A nanobody against beta-hydroxyacyl-ACP dehydratase

The starting design is a 118-residue nanobody set against two helices and the neighbouring strands of beta-hydroxyacyl-ACP dehydratase from Nitrospina sp. All structures and outcomes here come from computational prediction, and real binding may differ.

Target sequence, possibly one domain of the protein: MKYSTQIDLSHPSLKGHFPGQPIVPGVVILDEMIKAFRKERGHHCKIQKIPSVKFLLPLEPGAQIEFIFDIANNLVRFTGKCGEKNIMLGQLEYSIAP

Starting nanobody: QVQLVETGGGLVQAGGSLRLSCATSGFSSNVFMVGWYRQAPGKERELVASIIRSGLINYADSVKGRFTISRDNAKNTISLEMNSLKPDDTAVYYCNIIEVDYTLKNNWGQGTQVTVSS

Structure prediction before any mutation:
């Protein structure tokens, strides 16, 4: 079963010693992914484990990211995309609490 | 590399209380999730309680209402207050920090034994 949603990320990024290419921190992208997943599955969705996350490409502030969730039982494969490019891949395990 | 040291385990009677503490070497901005896991003999390690970066707290159903997780950023500690302990709570308890920058990094303590006698 697959779900997708699109999130507009407007976060200040850390300015490096090299001006001109700020990026969205990986933990911020993960925050938005969890928020999107819980919005789709409901507030009783509890994150049990995050076995893996990998960030393939940097994401600039203000970019739109699409999250795609491929759900099998309690295991979710998630993908963050910007256009056709994969930004983030990973897996989480969740449960539904009453 | 973050270092984790658990204390507070031991033997306790059913209905009793324990407080586990995890001293950490610090919380970087890459910390995404902190938590306590436990592993009983012959079982997989399971989540007991966690706090994610947004502040959302999760408890396993079996401990909800009896256990309380907390995090003290000033003291670099993660705590687990365990009340109304049951023999089924017997396990090795592990402190965990998940960091994320380029990839995910799991950090585990050595574990502390909790034994609940009937």

Residues are numbered sequentially along each chain, not by an antibody scheme. In CDR1, the nanobody's F32 lies against target V27, L30, D31, I34 and I50. In CDR2, R53 forms a salt bridge with target D31, L56 rests on target R38, and N58 meets target K46 and I47. In CDR3, V100 touches target L30 and F55, while Y102 and L104 make backbone hydrogen bonds with target F55 and V53. Framework residues Y37 and L47 contact target Q48. Every mutation below is in the nanobody.

1. N58D, in CDR2, is predicted to boost binding. Like the asparagine, the aspartate lies against target K46 and hydrogen bonds to the backbone of target I47. The contacts are unchanged, but a negative charge plausibly suits a site near the target's positive K46 and R38. The mutation is carried forward.

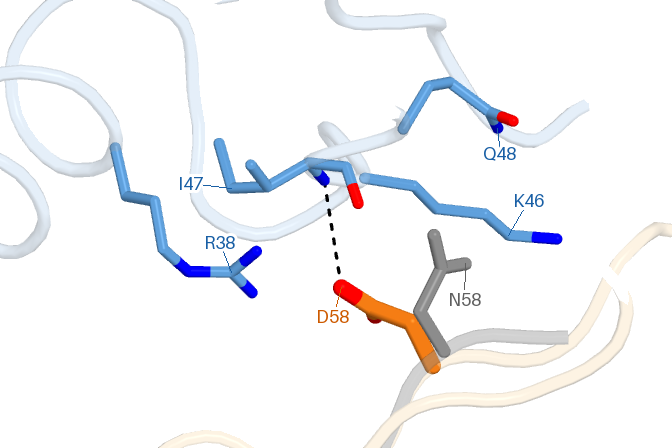
N58D beside target R38, K46, I47 and Q48, with the old side chain in gray, the new one in orange and target residues in blue. Here and below, any dashes link polar atoms that lie close in one sampled model; a bond that most other predictions lack is treated as absent in the text.

2. With S29M, in CDR1, predicted affinity falls. The serine only grazes target V27, and the methionine design has no reliable placement on the target. So faint a contact does not explain the loss, and the serine stays.

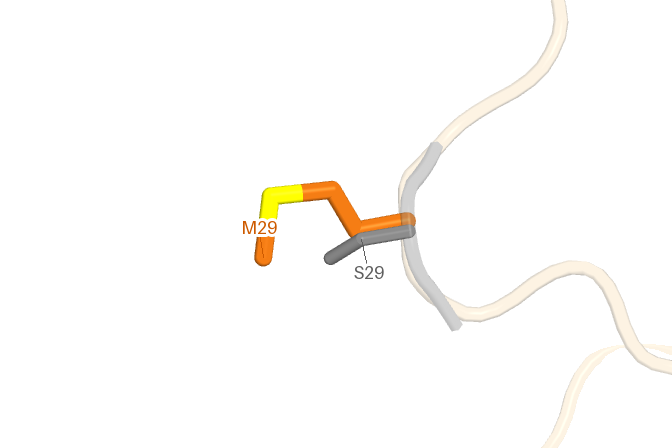
S29M, with no target residue near enough to be drawn.

3. D58V greatly underperforms the best design so far in silico, and its binding pose is uncertain. Valine has neither the charge nor the hydrogen-bonding side chain of aspartate, which probably makes it a poor partner for target K46 and the backbone of target I47.

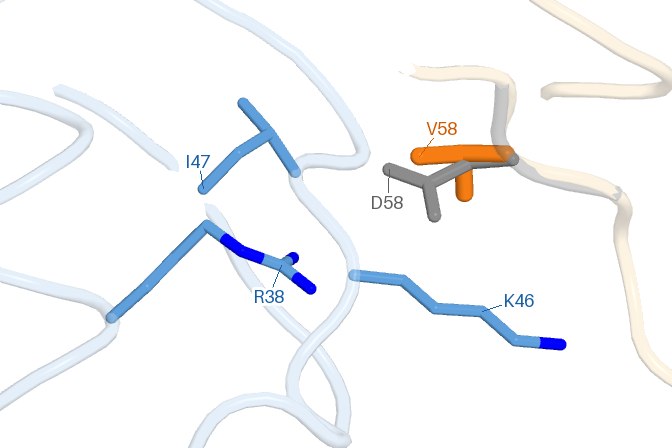
D58V laid onto the earlier pose, with target R38, K46 and I47.

4. F32Y, in CDR1, is less likely to bind, by the model. Phenylalanine sits among target V27, L30, D31, I34 and I50, a mostly nonpolar patch, whereas the tyrosine design cannot be placed with confidence. The added hydroxyl may crowd the patch or be buried without a partner.

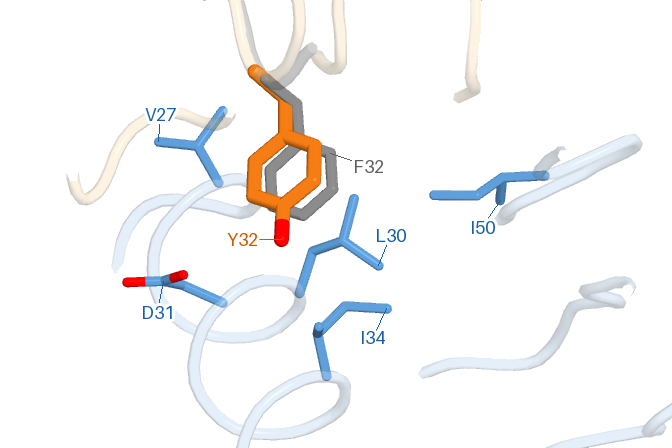
F32Y with target V27, L30, D31, I34 and I50.

5. L104H, in CDR3, is predicted to diminish binding sharply. Leucine lies along target I50, S52 and V53, and its backbone hydrogen bonds to that of V53. No dependable pose emerges with histidine, whose flat, polar ring presumably fits the two aliphatic target side chains poorly.

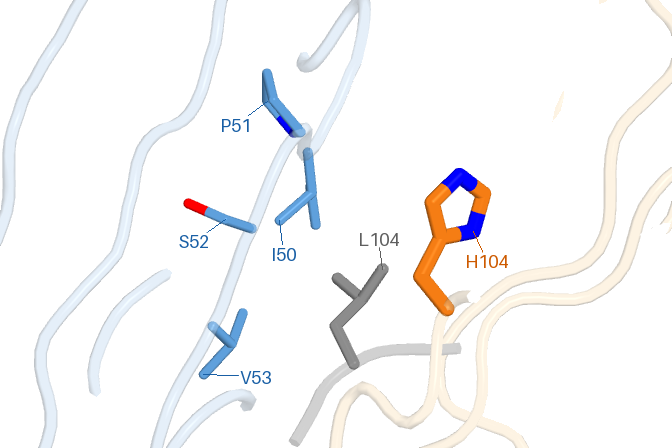
L104H laid onto the earlier pose, with target I50, P51, S52 and V53.

6. R53N in CDR2, together with V100L and T103W in CDR3, makes predicted affinity fall steeply and leaves the pose unresolved. Asparagine cannot form the arginine's salt bridge with target D31. Leucine reshapes the contact with target F55, and tryptophan adds bulk where threonine only brushes target V53 and K54. Any of the three could be responsible.

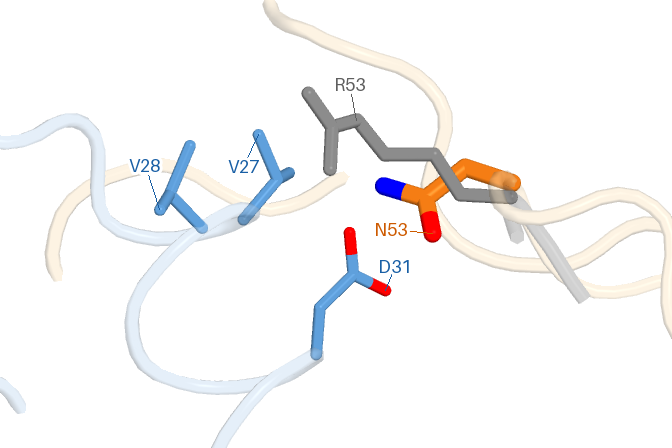
R53N laid onto the earlier pose, with target V27, V28 and D31.

7. S54Y, in CDR2, outperforms the best design so far by a wide margin in silico. Serine scarcely reaches target D31, but tyrosine spreads across D31, I34 and K35 on the same helix. The ring probably helps by covering the isoleucine and the nonpolar stem of the lysine, while its hydroxyl suits the charged surroundings. Y54 is carried forward.

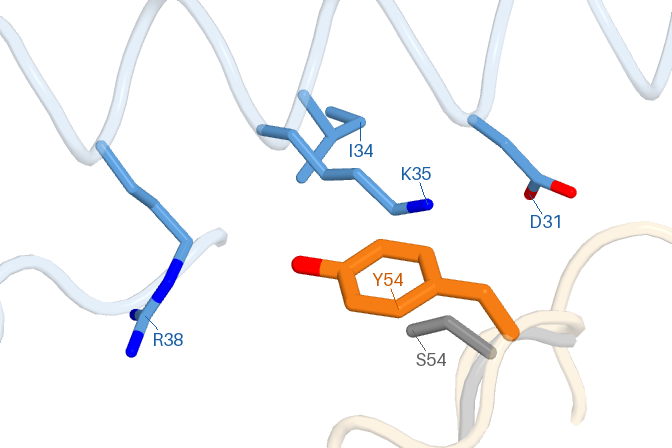
S54Y with target D31, I34, K35 and R38.

8. S29V, in CDR1, is much less likely to bind, by the model, and yields no trustworthy pose. Again the serine's light touch on target V27 explains little. Since both methionine and valine do worse, the loop itself may need a small or polar residue here.

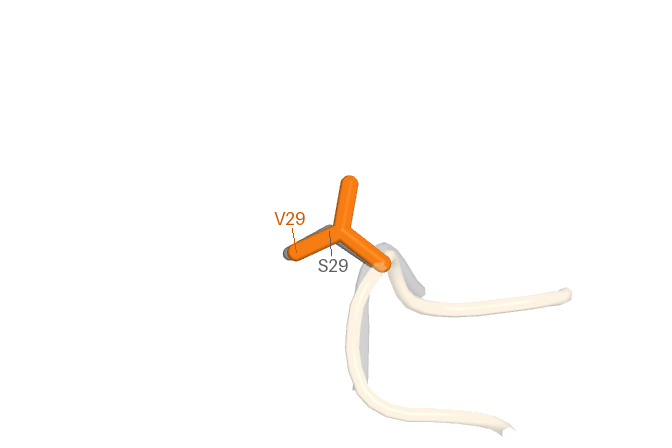
S29V laid onto the earlier pose, with no target residue near enough to be drawn.

9. L56F, in CDR2, is predicted to diminish binding. Leucine rests on target R38, while phenylalanine moves onto target K35. The nanobody's D58 gains a salt bridge with R38, but its Y54 loses target I34 and K35, and its F32 loses target V27. The new ring appears to displace useful packing, so leucine is retained.

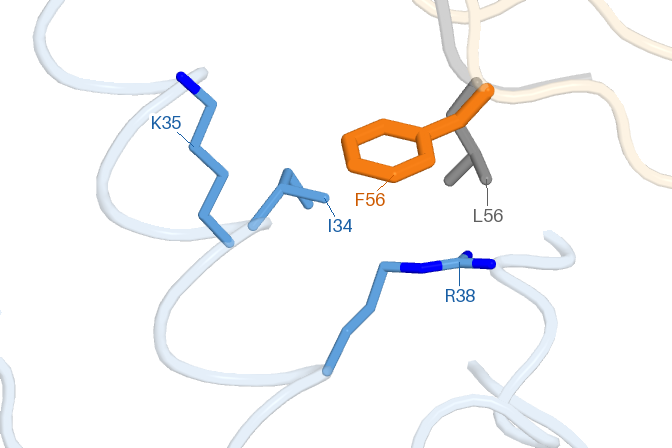
L56F with target I34, K35 and R38.

10. Combining I52Y, L56F and Y59Q, all in CDR2, makes predicted affinity rise. Isoleucine 52 packs against target I47, whereas the tyrosine only skims target I34, R38 and I47. F56 this time stays on target R38, and Q59 keeps the backbone hydrogen bond to target K46. R38 also gains a hydrogen bond from the nanobody's Y54 and a salt bridge with its D58, although F32 and V100 lose target V27 and L30, respectively.

The fuller engagement of R38 may account for the gain. No single mutation can be credited, and since L56F alone does worse, its effect seems to depend on its neighbours. All three are carried forward.

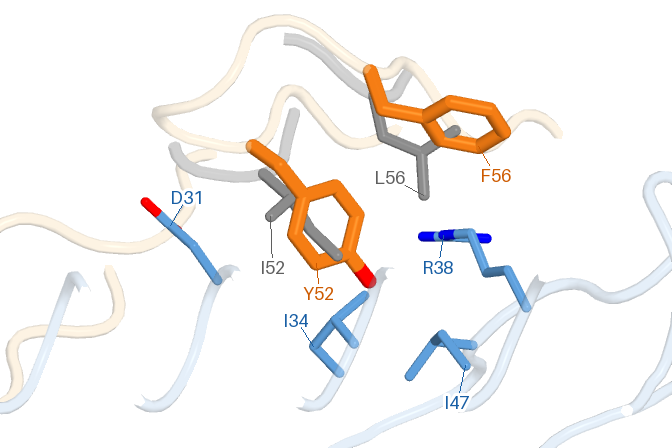
I52Y and L56F with target D31, I34, R38 and I47.

11. F32L in CDR1, Y54F in CDR2 and L104K in CDR3 together underperform badly in silico, and the nanobody sits differently. L32 touches only target V27 and D31, giving up L30, I34 and I50. F54, lacking the hydroxyl, loses the hydrogen bond to target R38 and shifts to target I34, I47, K49 and I50, with a backbone bond to I50. K104 makes no lasting contact where leucine held target I50 and V53. Three anchors change at once, so their separate costs are unknown.

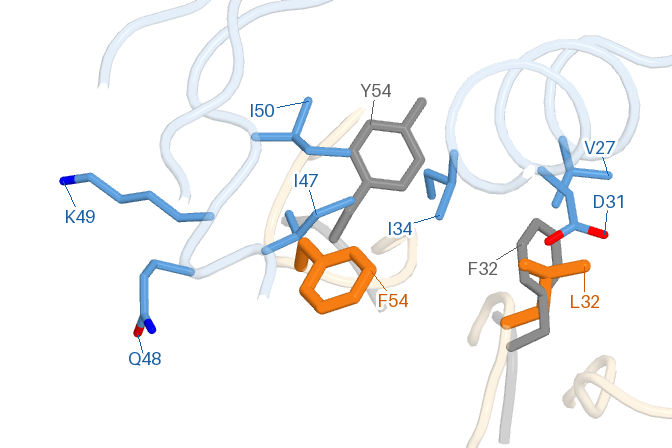
Y54F and F32L, with the old binder laid onto the new pose, among target V27, D31, I34, I47, K49 and I50.

12. D58S is predicted to diminish binding severely, with no settled pose. The aspartate now forms a salt bridge with target R38 in addition to its contacts with K46 and I47. Serine is polar but shorter and uncharged, which suggests that polarity alone is not enough here.

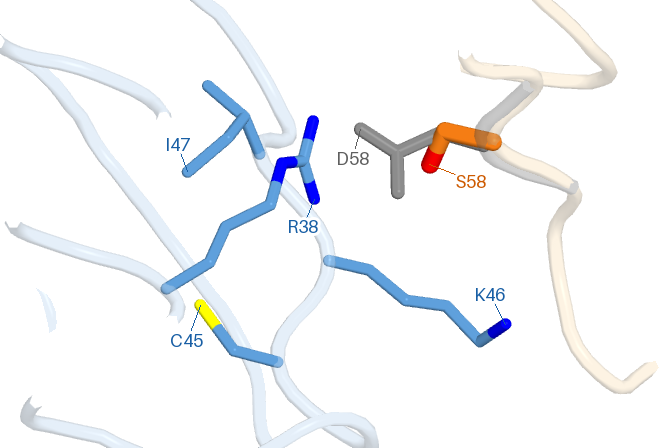
D58S laid onto the earlier pose, with target R38, C45, K46 and I47.

13. With V100I, in CDR3, predicted affinity drops a long way. Valine packs against target F55, and the isoleucine design cannot be reliably positioned. One extra carbon may be too much for a tight space, a reading consistent with design 6, which includes V100L.

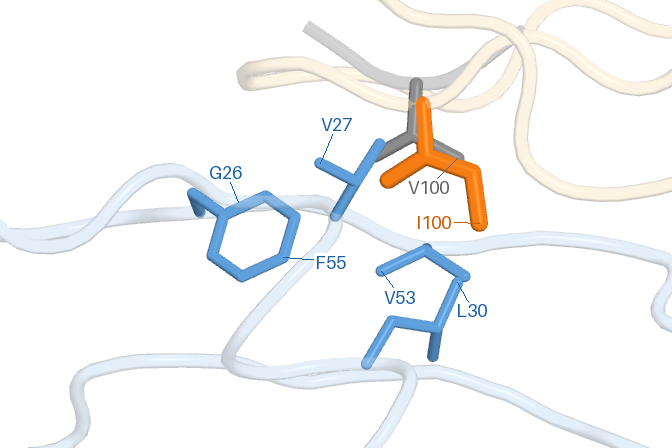
V100I laid onto the earlier pose, with target G26, V27, L30, V53 and F55.

14. Y102E, in CDR3, leaves predicted affinity about level. Both residues hydrogen bond through their backbone to the backbone of target F55, which probably explains why such different side chains serve equally well. The best design so far keeps its tyrosine.

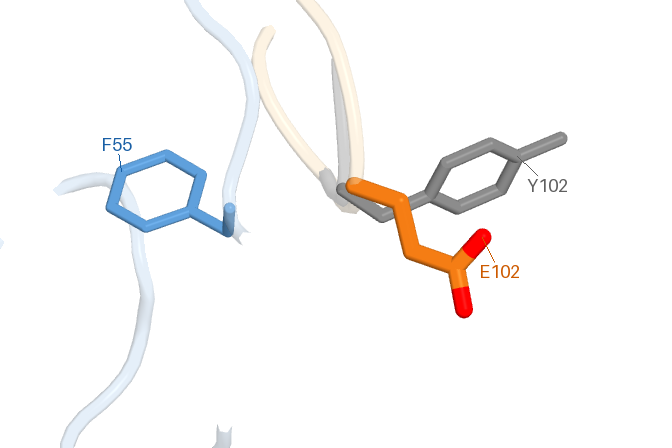
Y102E with target F55.

15. F32L alone is far less likely to bind, by the model. The phenylalanine covers target L30, D31, I34 and I50, and with leucine the pose becomes uncertain. Leucine is nonpolar too, so, taken with F32Y, the result suggests that this patch needs the size and shape of a plain aromatic ring.

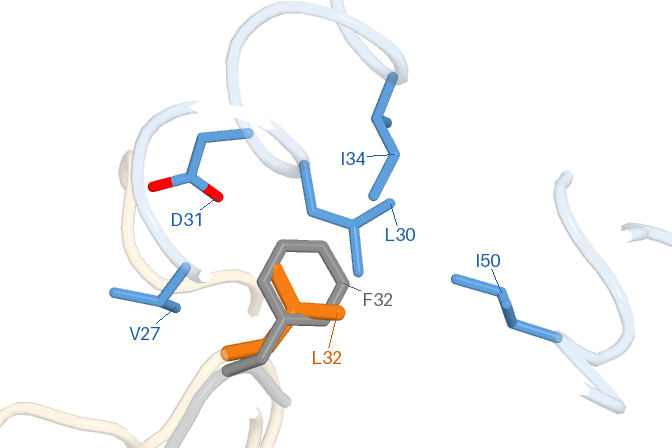
F32L with target V27, L30, D31, I34 and I50.

16. R53S, in CDR2, heavily underperforms in silico and gives no convincing pose. Arginine lays its long side chain against target V27 and pairs its charge with target D31. Serine offers neither reach nor charge, the likely cause of the loss.

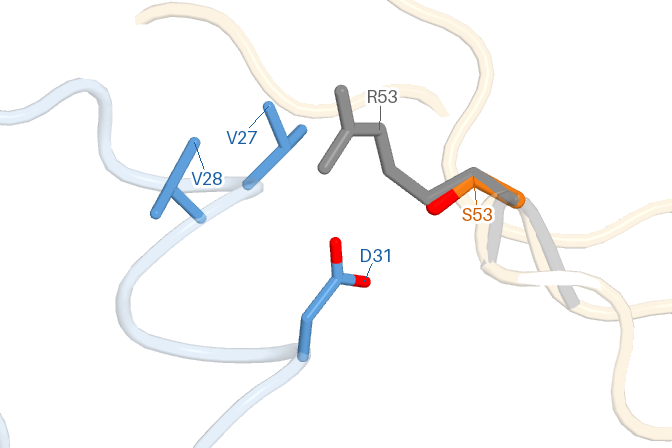
R53S laid onto the earlier pose, with target V27, V28 and D31.

17. F56W, in CDR2, is about as likely to bind as the best design so far, by the model. Either ring lies on target R38, as aromatic faces often do on arginine, and the larger one brings no evident benefit. Phenylalanine stays.

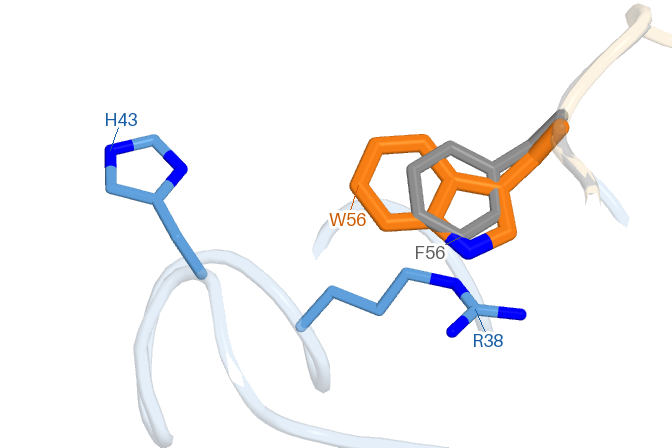
F56W with target R38 and H43.

18. Y52I, R53Y and D58N, all in CDR2, are together predicted to diminish binding greatly, and the pose is undetermined. Two of these restore starting residues, with Y52I replacing a ring that only skims the target. R53Y and D58N remove the charges that pair with target D31 and R38. Losing both salt bridges is a plausible cause, though the mutations cannot be separated.

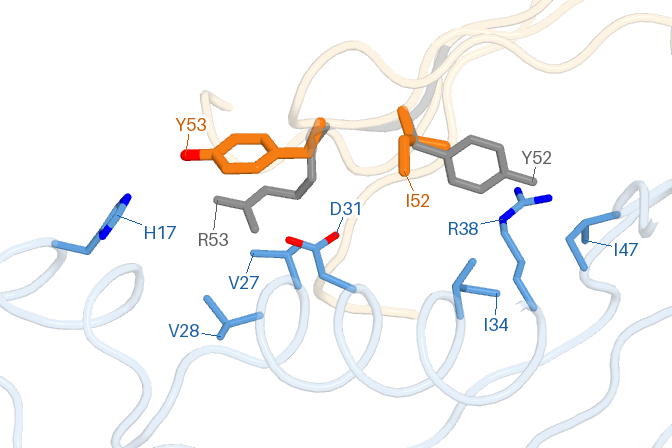
R53Y and Y52I laid onto the earlier pose, with target V27, D31, I34, R38 and I47.

19. D58I makes predicted affinity fall markedly, again without a reliable pose. Like valine, isoleucine puts a branched hydrocarbon beside target R38, K46 and the backbone of I47, where it can supply neither a salt bridge nor a side-chain hydrogen bond. The aspartate remains.

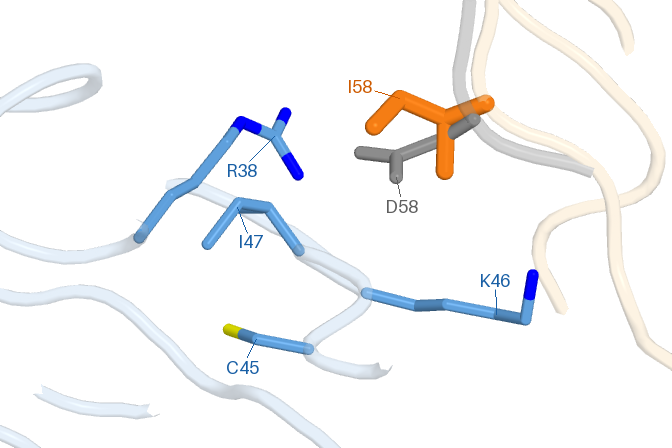
D58I laid onto the earlier pose, with target R38, C45, K46 and I47.

The best design overall is design 10, which carries I52Y, S54Y, L56F, N58D and Y59Q. It far outperforms the starting design in silico, although its interface is predicted with only moderate confidence.

Final nanobody: QVQLVETGGGLVQAGGSLRLSCATSGFSSNVFMVGWYRQAPGKERELVASIYRYGFIDQADSVKGRFTISRDNAKNTISLEMNSLKPDDTAVYYCNIIEVDYTLKNNWGQGTQVTVSS

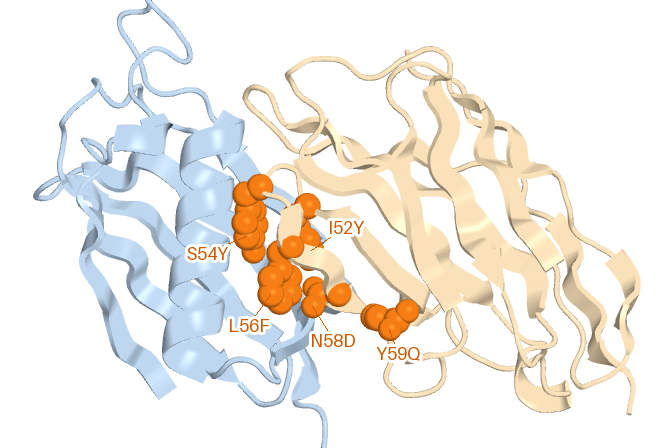
The final complex, with the target in pale blue, the nanobody in pale orange and the side chains that differ from the start as orange spheres.

The predictions favor a nonpolar core bordered by matched charges. On the target's helices, the nanobody needs F32 over L30 and I34, R53 paired with D31, and Y54 spanning D31, I34 and K35 with a hydrogen bond to R38. Aspartate is preferred at position 58, between target R38 and K46, and in the final model the nanobody's D61 also pairs with K46. Along the target's strand, V100 suits F55 and L104 suits V53 and nearby I50.

There is some freedom at nanobody position 102, which binds through its backbone, and at 56, where phenylalanine or tryptophan serves alongside Y52 and Q59. The predictions argue against replacing F32 even with close relatives, removing the charge at 53 or 58, enlarging V100, putting a polar side chain at 104, or placing a larger nonpolar one at 29.